The target is an AraC-type arabinose-binding/dimerisation domain-containing protein.

Target sequence: MKYQDKAQFEKANVFGKGNPNTAYAQYFKGNSFLNLLLKPGEPFVVANVTFEPGCRNNWHVHHATNGGGQILICTCGEGWYVEEGKEPVSLHEGSVLFIKPEVKHWHGAKKDSYFSHVAVEVPGENTSNEWLEAVSDDEYAKLA

Starting minibinder: SGETEYAFAIPGDRSLRLKLFDAIADLIDQILRDAGMWTSKQVDDIVRTFRRGMKATAREFNAEDRRAAGLN

In silico complex, binder last:
């Protein structure tokens, strides 16, 4: 379902948007928000990530030598998942992705919808995140 | 990767958040076992940690719901 109204989206955003994503803002175009669903100090990160319409992260890779990767569980609104060299995938409530380590990708909201997903940073060995180029307005506009 | 081969129904009622956390835990279990990148013990430990954390998060959501409904 597309959400253009902030108040309507906030009522439907079951895990809440939390706080502005100031720590990672340099790797996003537009405004994003994080609500940590596991407290700091737990062995891995689970967060509800919220994107305003048109907001998306940079291209990036989740590195690991064993295990690792990220699970996205889409809970509210509509978004895009794009993997290097593949066709864009439309995301909606109930969409589930396992993003394997070493896969270059980005994701975010559609231009006409707020979007939220739960992100699970899957435990692994020698894990790290590599942030790459921004997704330009021109590239983003090619998506429907 | 990027494939949406799992289905997940999202309840519209915030009172169902605990059931949603359990459903997410079951999805994590299934996804990690299917991927074959973890031992069964590793998957068990990951899912157990997720469920433990959800108890604390459920208490926080209950507190937020009371503040939203009550006077401050």
């Amino acid at each position: 379902m597309k959400y253009q109204d902030k108040a309507q989206f906030e009522k439907a955003n079951v895990f809440g948007k939390g706080n502005p994503n100031t720590a990672y803002a340099q790797y996003f175009k537009g405004n994003s928000f994080l609500n940590l669903l596991l407290k700091p100090g737990e062995p891995f990160v689970v967060a509800n990530v919220t994107f305003e319409p048109g907001c998306r992260n940079n291209w990036h890779v989740h590195h690991a030598t064993n295990g690792g990767g990220q699970i996205l569980i889409c809970t509210c609104g509509e978004g895009w998942y794009v993997e290097e060299g593949k066709e864009p995938v439309s995301l909606h409530e109930g969409s589930v992705l396992f993003i394997k380590p070493e896969v270059k990708h980005w994701h975010g909201a559609k231009k006409d919808s707020y979007f939220s997903h739960v992100a699970v940073e899957v435990p692994g060995e020698n894990t790290s995140n590599e942030w790459l180029e921004a997704v330009s307005d021109d590239e983003y506009a090619k998506l429907a | 990767s990027g494939e949406t081969e799992y289905a997940f129904a999202i309840p519209g009622d915030r009172s169902l958040r605990l059931k949603l956390f359990d459903a997410i835990a079951d999805l994590i279990d299934q996804i990690l076992r299917d991927a074959g990148m973890w031992t069964s013990k590793q998957v068990d430990d990951i899912v157990r940690t997720f469920r433990r954390g959800m108890k604390a998060t459920a208490r926080e959501f209950n507190a937020e719901d009371r503040r939203a409904a009550g006077l401050n």

All structures and binding outcomes here are computed, not measured.

The first variant is R17Q, in the binder's first helix, where the arginine hydrogen-bonds to the backbone of target V14. With this swap, the complex is predicted to form about as readily. Glutamine makes the same bond, so the charge seems dispensable. The starting design remains the template, meaning the best design so far, on which each variant is built.

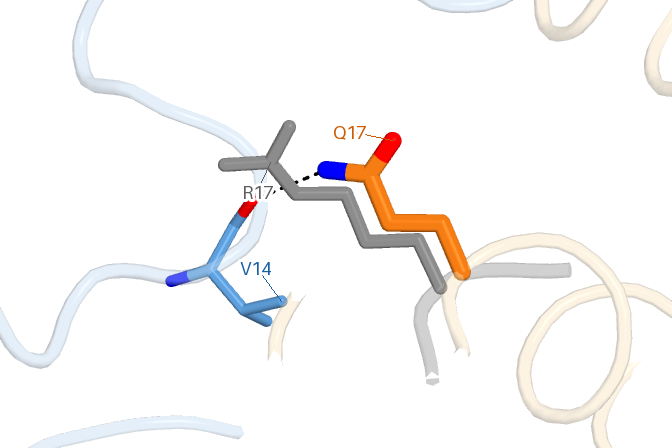
R17Q beside target V14, with the old side chain gray, the new one orange and the target's residues blue. In every panel, a dashed line is a polar contact in that particular model; only those that persist from model to model count as bonds in the text.

Next is I46W in helix 2, where isoleucine rests against target F44 and P123. The modelled hold is neither tighter nor looser. Tryptophan keeps both partners and adds target P43, but binder A35 and W38 lose target F98, which may cancel the gain.

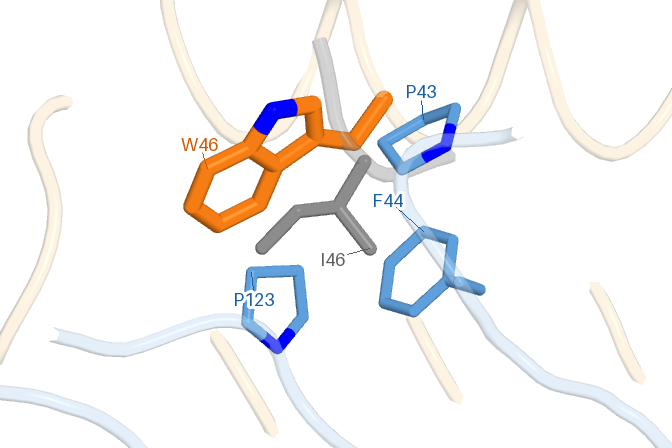
I46W with target P43, F44 and P123.

T4F+R14E changes two loop residues: T4 touches target L97, and R14 hydrogen-bonds to the backbone of target E10. Built into the template, the pair preserves predicted binding. F4 only grazes target V96 and L97, and E14 just brushes target K11, so neither original contact looks essential.

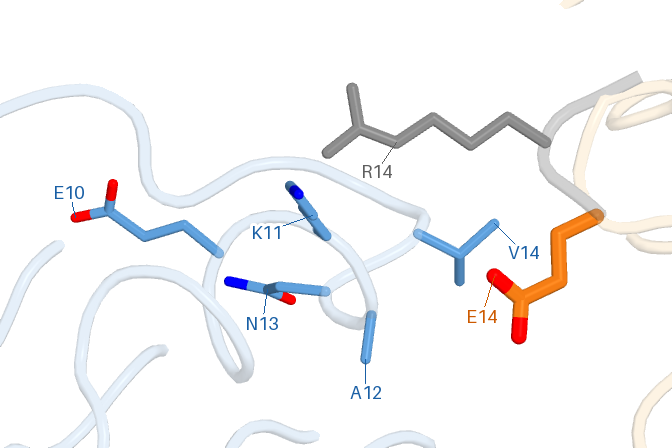
R14E near target E10, K11, A12, N13 and V14.

In I10N+A35W, the loop residue I10 starts against target T75, E93 and G94, and A35 in helix 1 against target F98. This variant is predicted to associate less readily than the template. W35 reaches target G67, F98 and P101, but N10 has no steady partner and the binder shifts. Either the lost hydrophobic contact or the added bulk could be responsible.

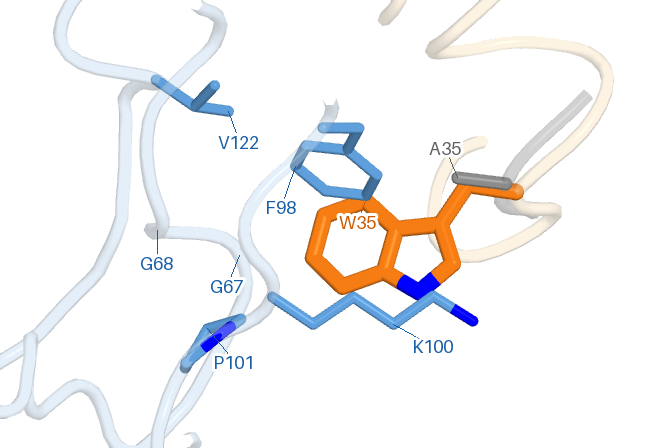
A35W among target G67, G68, F98, K100, P101 and V122.

L32F replaces a helix 1 leucine that contacts target V122. It leaves a much weaker binder in the prediction. The ring touches target I71, V122 and P123, yet binder A35, M37 and W38 lose target F98, P101 and G67, respectively. The larger side chain probably pries the helix end and following loop away.

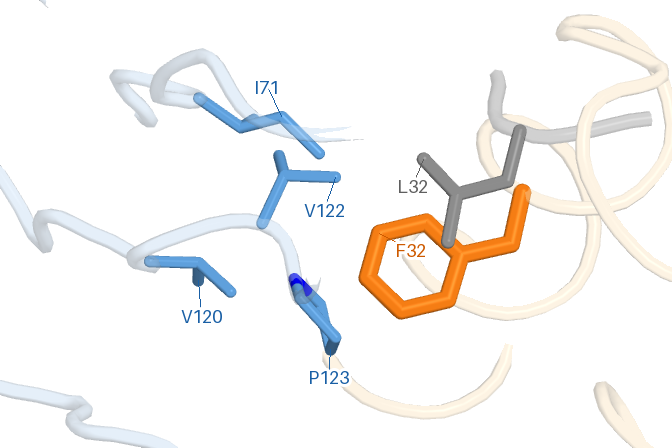
L32F with target I71, V120, V122 and P123.

I24M is also in helix 1, where isoleucine lies against target F15 and I73. Upon this swap, the complex is predicted to form more readily. Methionine keeps both contacts and reaches target V118, likely because its longer, unbranched chain fits deeper into this hydrophobic patch. Binder L27 also gains target I73 and V96, and binder E60 forms a salt bridge with target K39. This variant becomes the template.

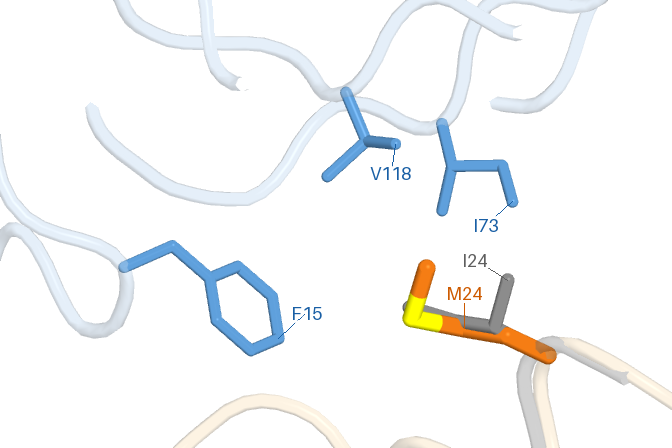
I24M with target F15, I73 and V118.

T4Q+F61D alters T4, now without a steady contact, and F61 in helix 2, which leans on target F15 and L37. The computed hold is about the same. Neither new residue engages the target consistently, and the binder settles differently. The ring at 61 is apparently expendable, though the repositioning may mask a cost.

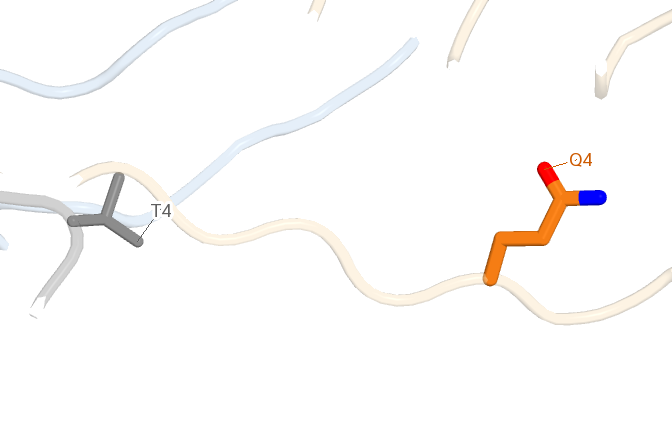
T4Q, with the old binder laid onto the new pose and no target residue close enough to draw.

L27W+I28L changes neighbors in helix 1, where L27 meets target I73 and V96 and I28 meets target I71. Together the swaps preserve predicted binding. W27 retains only target I73, while L28 skims target I71 and V120. This stretch seems to accept other hydrophobic shapes without benefiting.

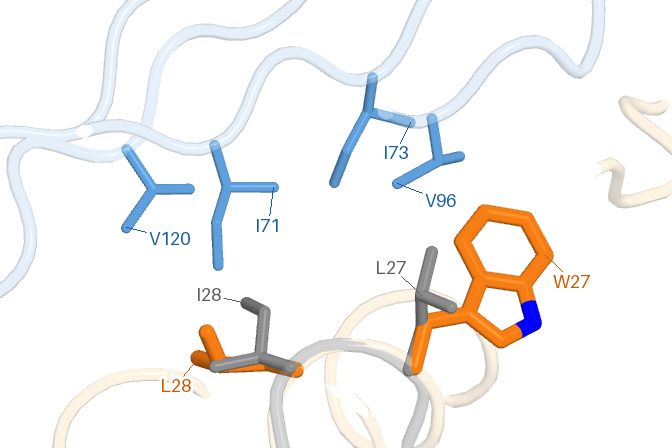
L27W+I28L with target I71, I73, V96 and V120.

W38R replaces a loop tryptophan that nestles among target G67, G68, F98 and V122 and hydrogen-bonds to the backbone of target P123. The variant is predicted to associate far less readily. Arginine keeps the hydrogen bond and target G67 but loses the rest. Shedding that packing while bringing a charge near hydrophobic residues is the likely problem.

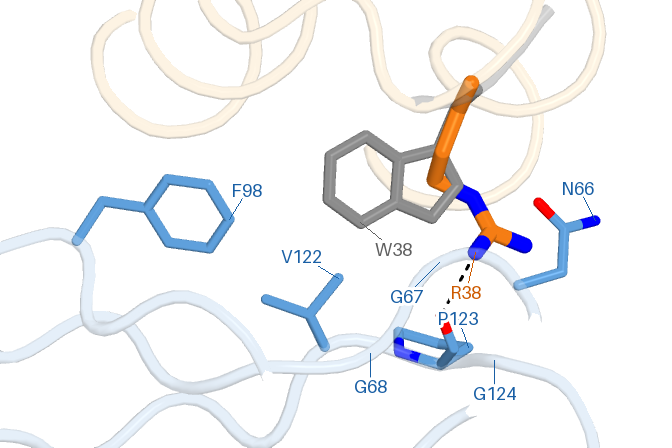
W38R among target N66, G67, G68, F98, V122, P123 and G124.

E5R reverses the charge of a loop residue with no lasting target contact. It leaves an equally good binder by prediction. Arginine finds no partner either, which probably explains the indifference.

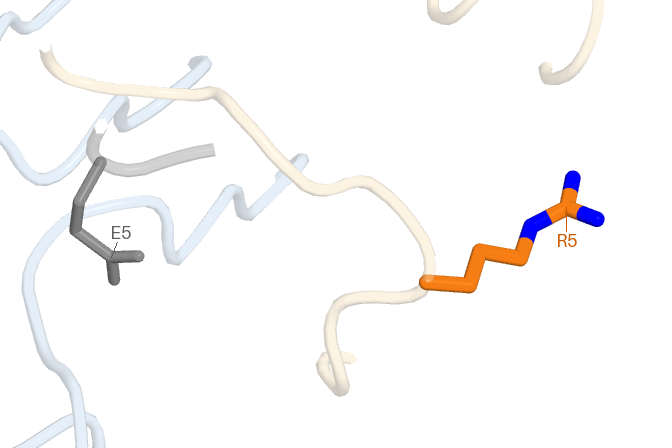
E5R, with the old binder overlaid on the new pose and no target residue near enough to show.

M24W+W38T changes both the methionine against target F15, I73 and V118 and the tryptophan against target G67, G68, F98, V122 and P123. The modelled complex forms about as readily as the template's. W24 adds target T75, T38 makes only glancing contact, and binder M37 gains a backbone hydrogen bond with target G67. These gains may offset the lost ring, or threonine may be less disruptive than arginine; the pair cannot tell us which.

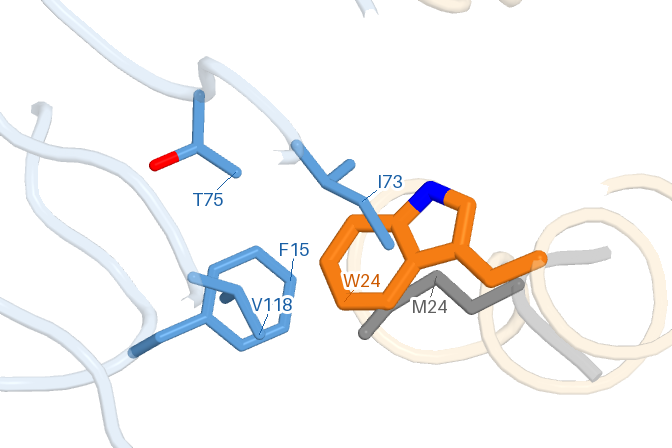
M24W with target F15, I73, T75 and V118.

G53Q adds a side chain in helix 2, where glycine lies just within reach of target L37 and L38. The predicted hold is much looser. Glutamine contacts target L38, E42 and F44, but binder T57 loses its packing against target L37, and binder W38 loses target G68 and the bond to P123. Glycine probably lets the helix sit close.

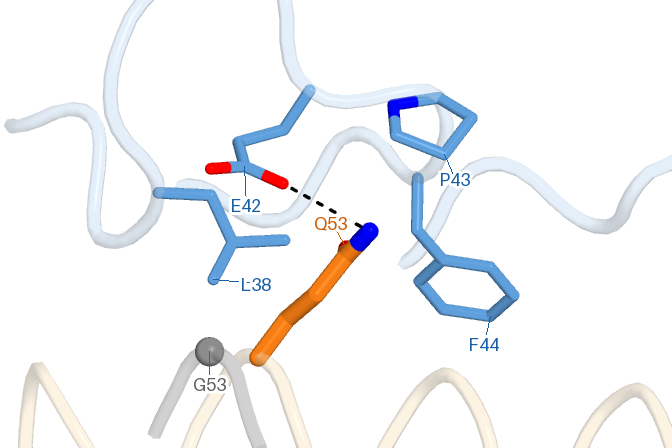
G53Q with target L38, E42, P43 and F44.

M37H+G53W changes that same glycine along with the loop methionine that touches target G67, F98 and P101. In the template, the pair greatly loosens predicted binding. H37 only brushes target N66 and G67. W53 contacts target L38 and hydrogen-bonds to target E42, while binder W38 suffers the same losses as with G53Q. That fits crowding at 53, although M37H may contribute.

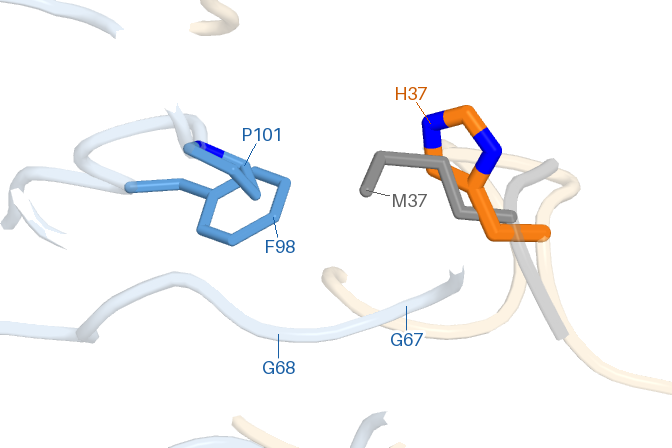
M37H with target G67, G68, F98 and P101.

F21L+E60Q involves a helix 1 contact with target F15 and the helix 2 salt bridge to target K39. The variant is expected to associate as readily as the template. Leucine still reaches target F15, while Q60 has no steady partner. A smaller hydrophobe seems sufficient at 21, and the salt bridge appears to add little.

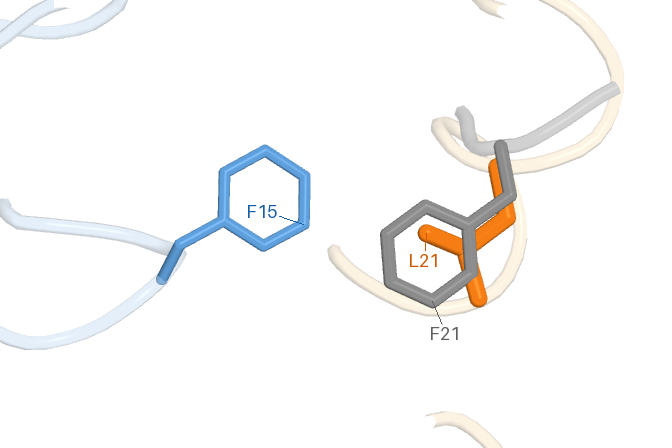
F21L beside target F15.

L27K puts lysine where leucine touches target I73 and V96. The result is predicted to be an equally good binder. Lysine makes no lasting contact, suggesting that 27 lies at the rim, where a charge can turn toward water.

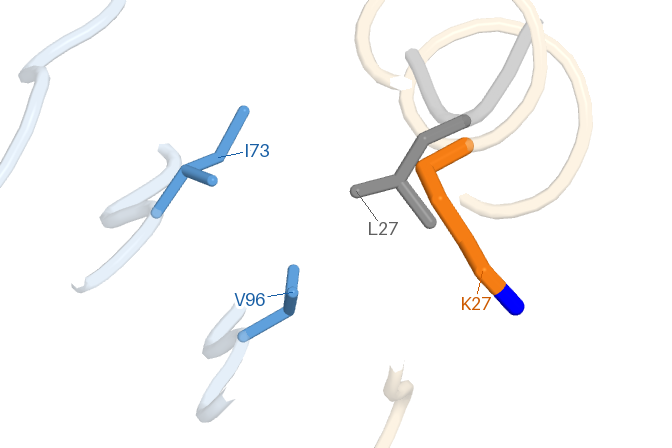
L27K with target I73 and V96.

R52M replaces a helix 2 arginine that forms a salt bridge with target E42. After the swap, the computed complex forms just as readily. Methionine does not engage the target. Exposed ion pairs often barely repay the cost of shedding water, which may apply here.

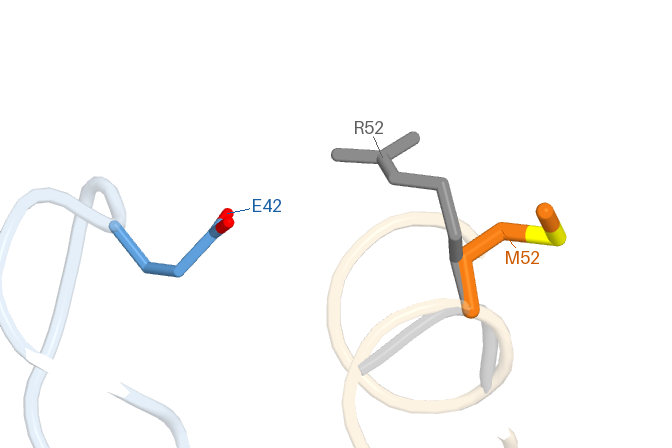
R52M near target E42.

I28P+W38Y changes the helix 1 contact with target I71 and the tryptophan lodged by target G67, G68, F98, V122 and P123. The modelled grip is far looser. P28 still touches target I71, and Y38 keeps much of the packing while hydrogen-bonding to the backbone of target G68. Binder M54, however, loses target L37 and L38. Proline distorting the helix is a plausible cause, but neither swap is isolated.

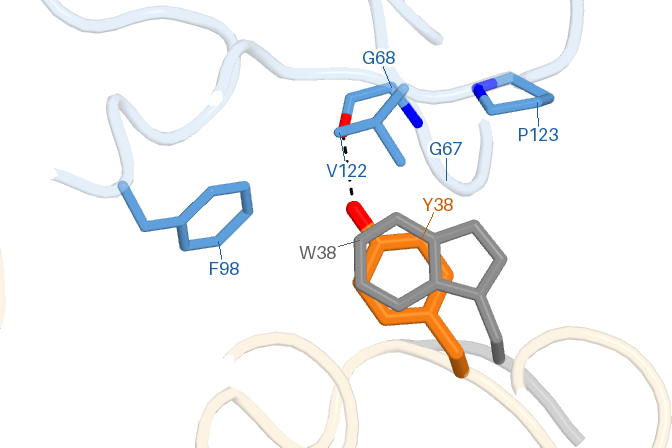
W38Y among target G67, G68, F98, V122 and P123.

F8N+T49V alters the strand residue lying against target I73 and G94 and a helix 2 threonine against target P43 and F44. Added to the template, these swaps preserve predicted binding. V49 keeps its partners, but the binder repositions, with N8 touching target G18 and hydrogen-bonding to target N35. New contacts from binder Y6 to target L37, L38 and K39 may make up for those lost.

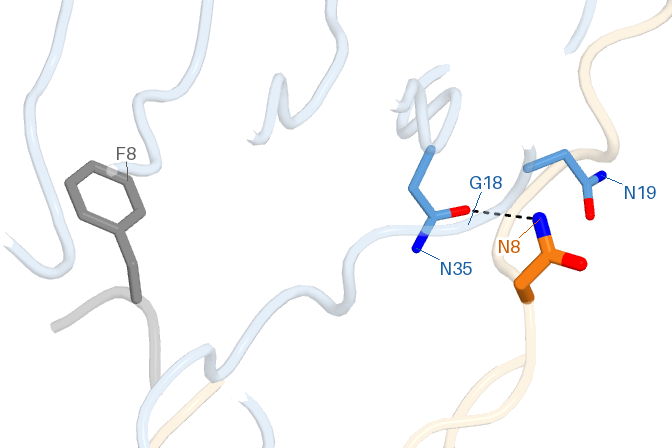
F8N with target G18, N19 and N35, the old binder laid onto the new pose.

F8I+F61L replaces two phenylalanines, one against target I73 and G94, the other against target F15 and L37. This variant is predicted to associate more readily, and becomes the template. I8 contacts target G94 and V96 and makes a backbone hydrogen bond with G94, as F8 did in the starting design. L61 keeps target F15. Beta-branched isoleucine may favor the strand pairing, though the credit cannot be split between the swaps.

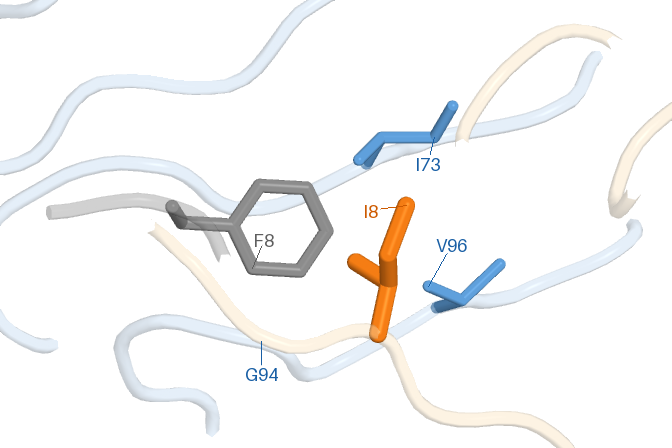
F8I with target I73, G94 and V96, the old binder laid onto the new pose.

The best design overall carries F8I+I24M+F61L and is predicted to bind far better than the start.

Final sequence: SGETEYAIAIPGDRSLRLKLFDAMADLIDQILRDAGMWTSKQVDDIVRTFRRGMKATARELNAEDRRAAGLN

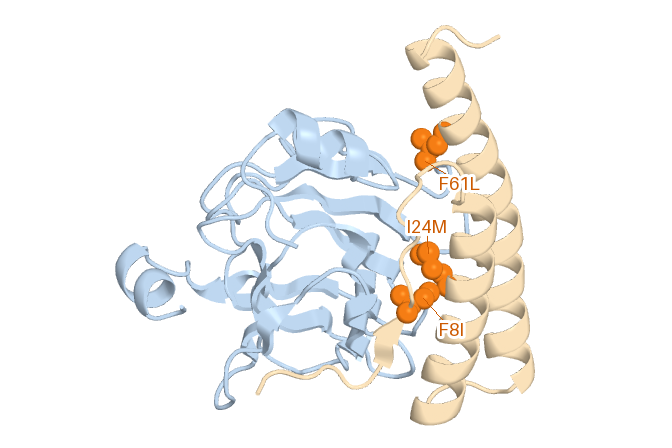
The whole final complex, with the target pale blue, the binder pale orange and side chains that differ from the start as orange spheres.

Against this target, the predictions favor a broad hydrophobic face fitted closely to its strands. In helix 1, a long hydrophobic side chain at 24 should reach target F15, I73 and V118, with methionine the best supported choice. Aliphatic residues at 28 and 31 cover target I71, and leucine suits 32. The binder's strand pairs with target G94 and V96, faring best with isoleucine at 8, tested alongside leucine at 61. In the loops, the predictions favor keeping binder I10 near target T75, and binder M37 and W38 around target G67 and F98. Helix 2 lies along target L37, L38 and F44 and does best with glycine at 53.

The changes to avoid are bulk at binder position 53, phenylalanine at 32, arginine at 38 and, probably, proline within helix 1. Binder positions 5, 17, 27, 52 and 60 look tolerant, and the salt bridges seem optional for predicted affinity. Judge a larger side chain by what happens to its neighbors too, since several gain contacts of their own while the modelled complex gets worse.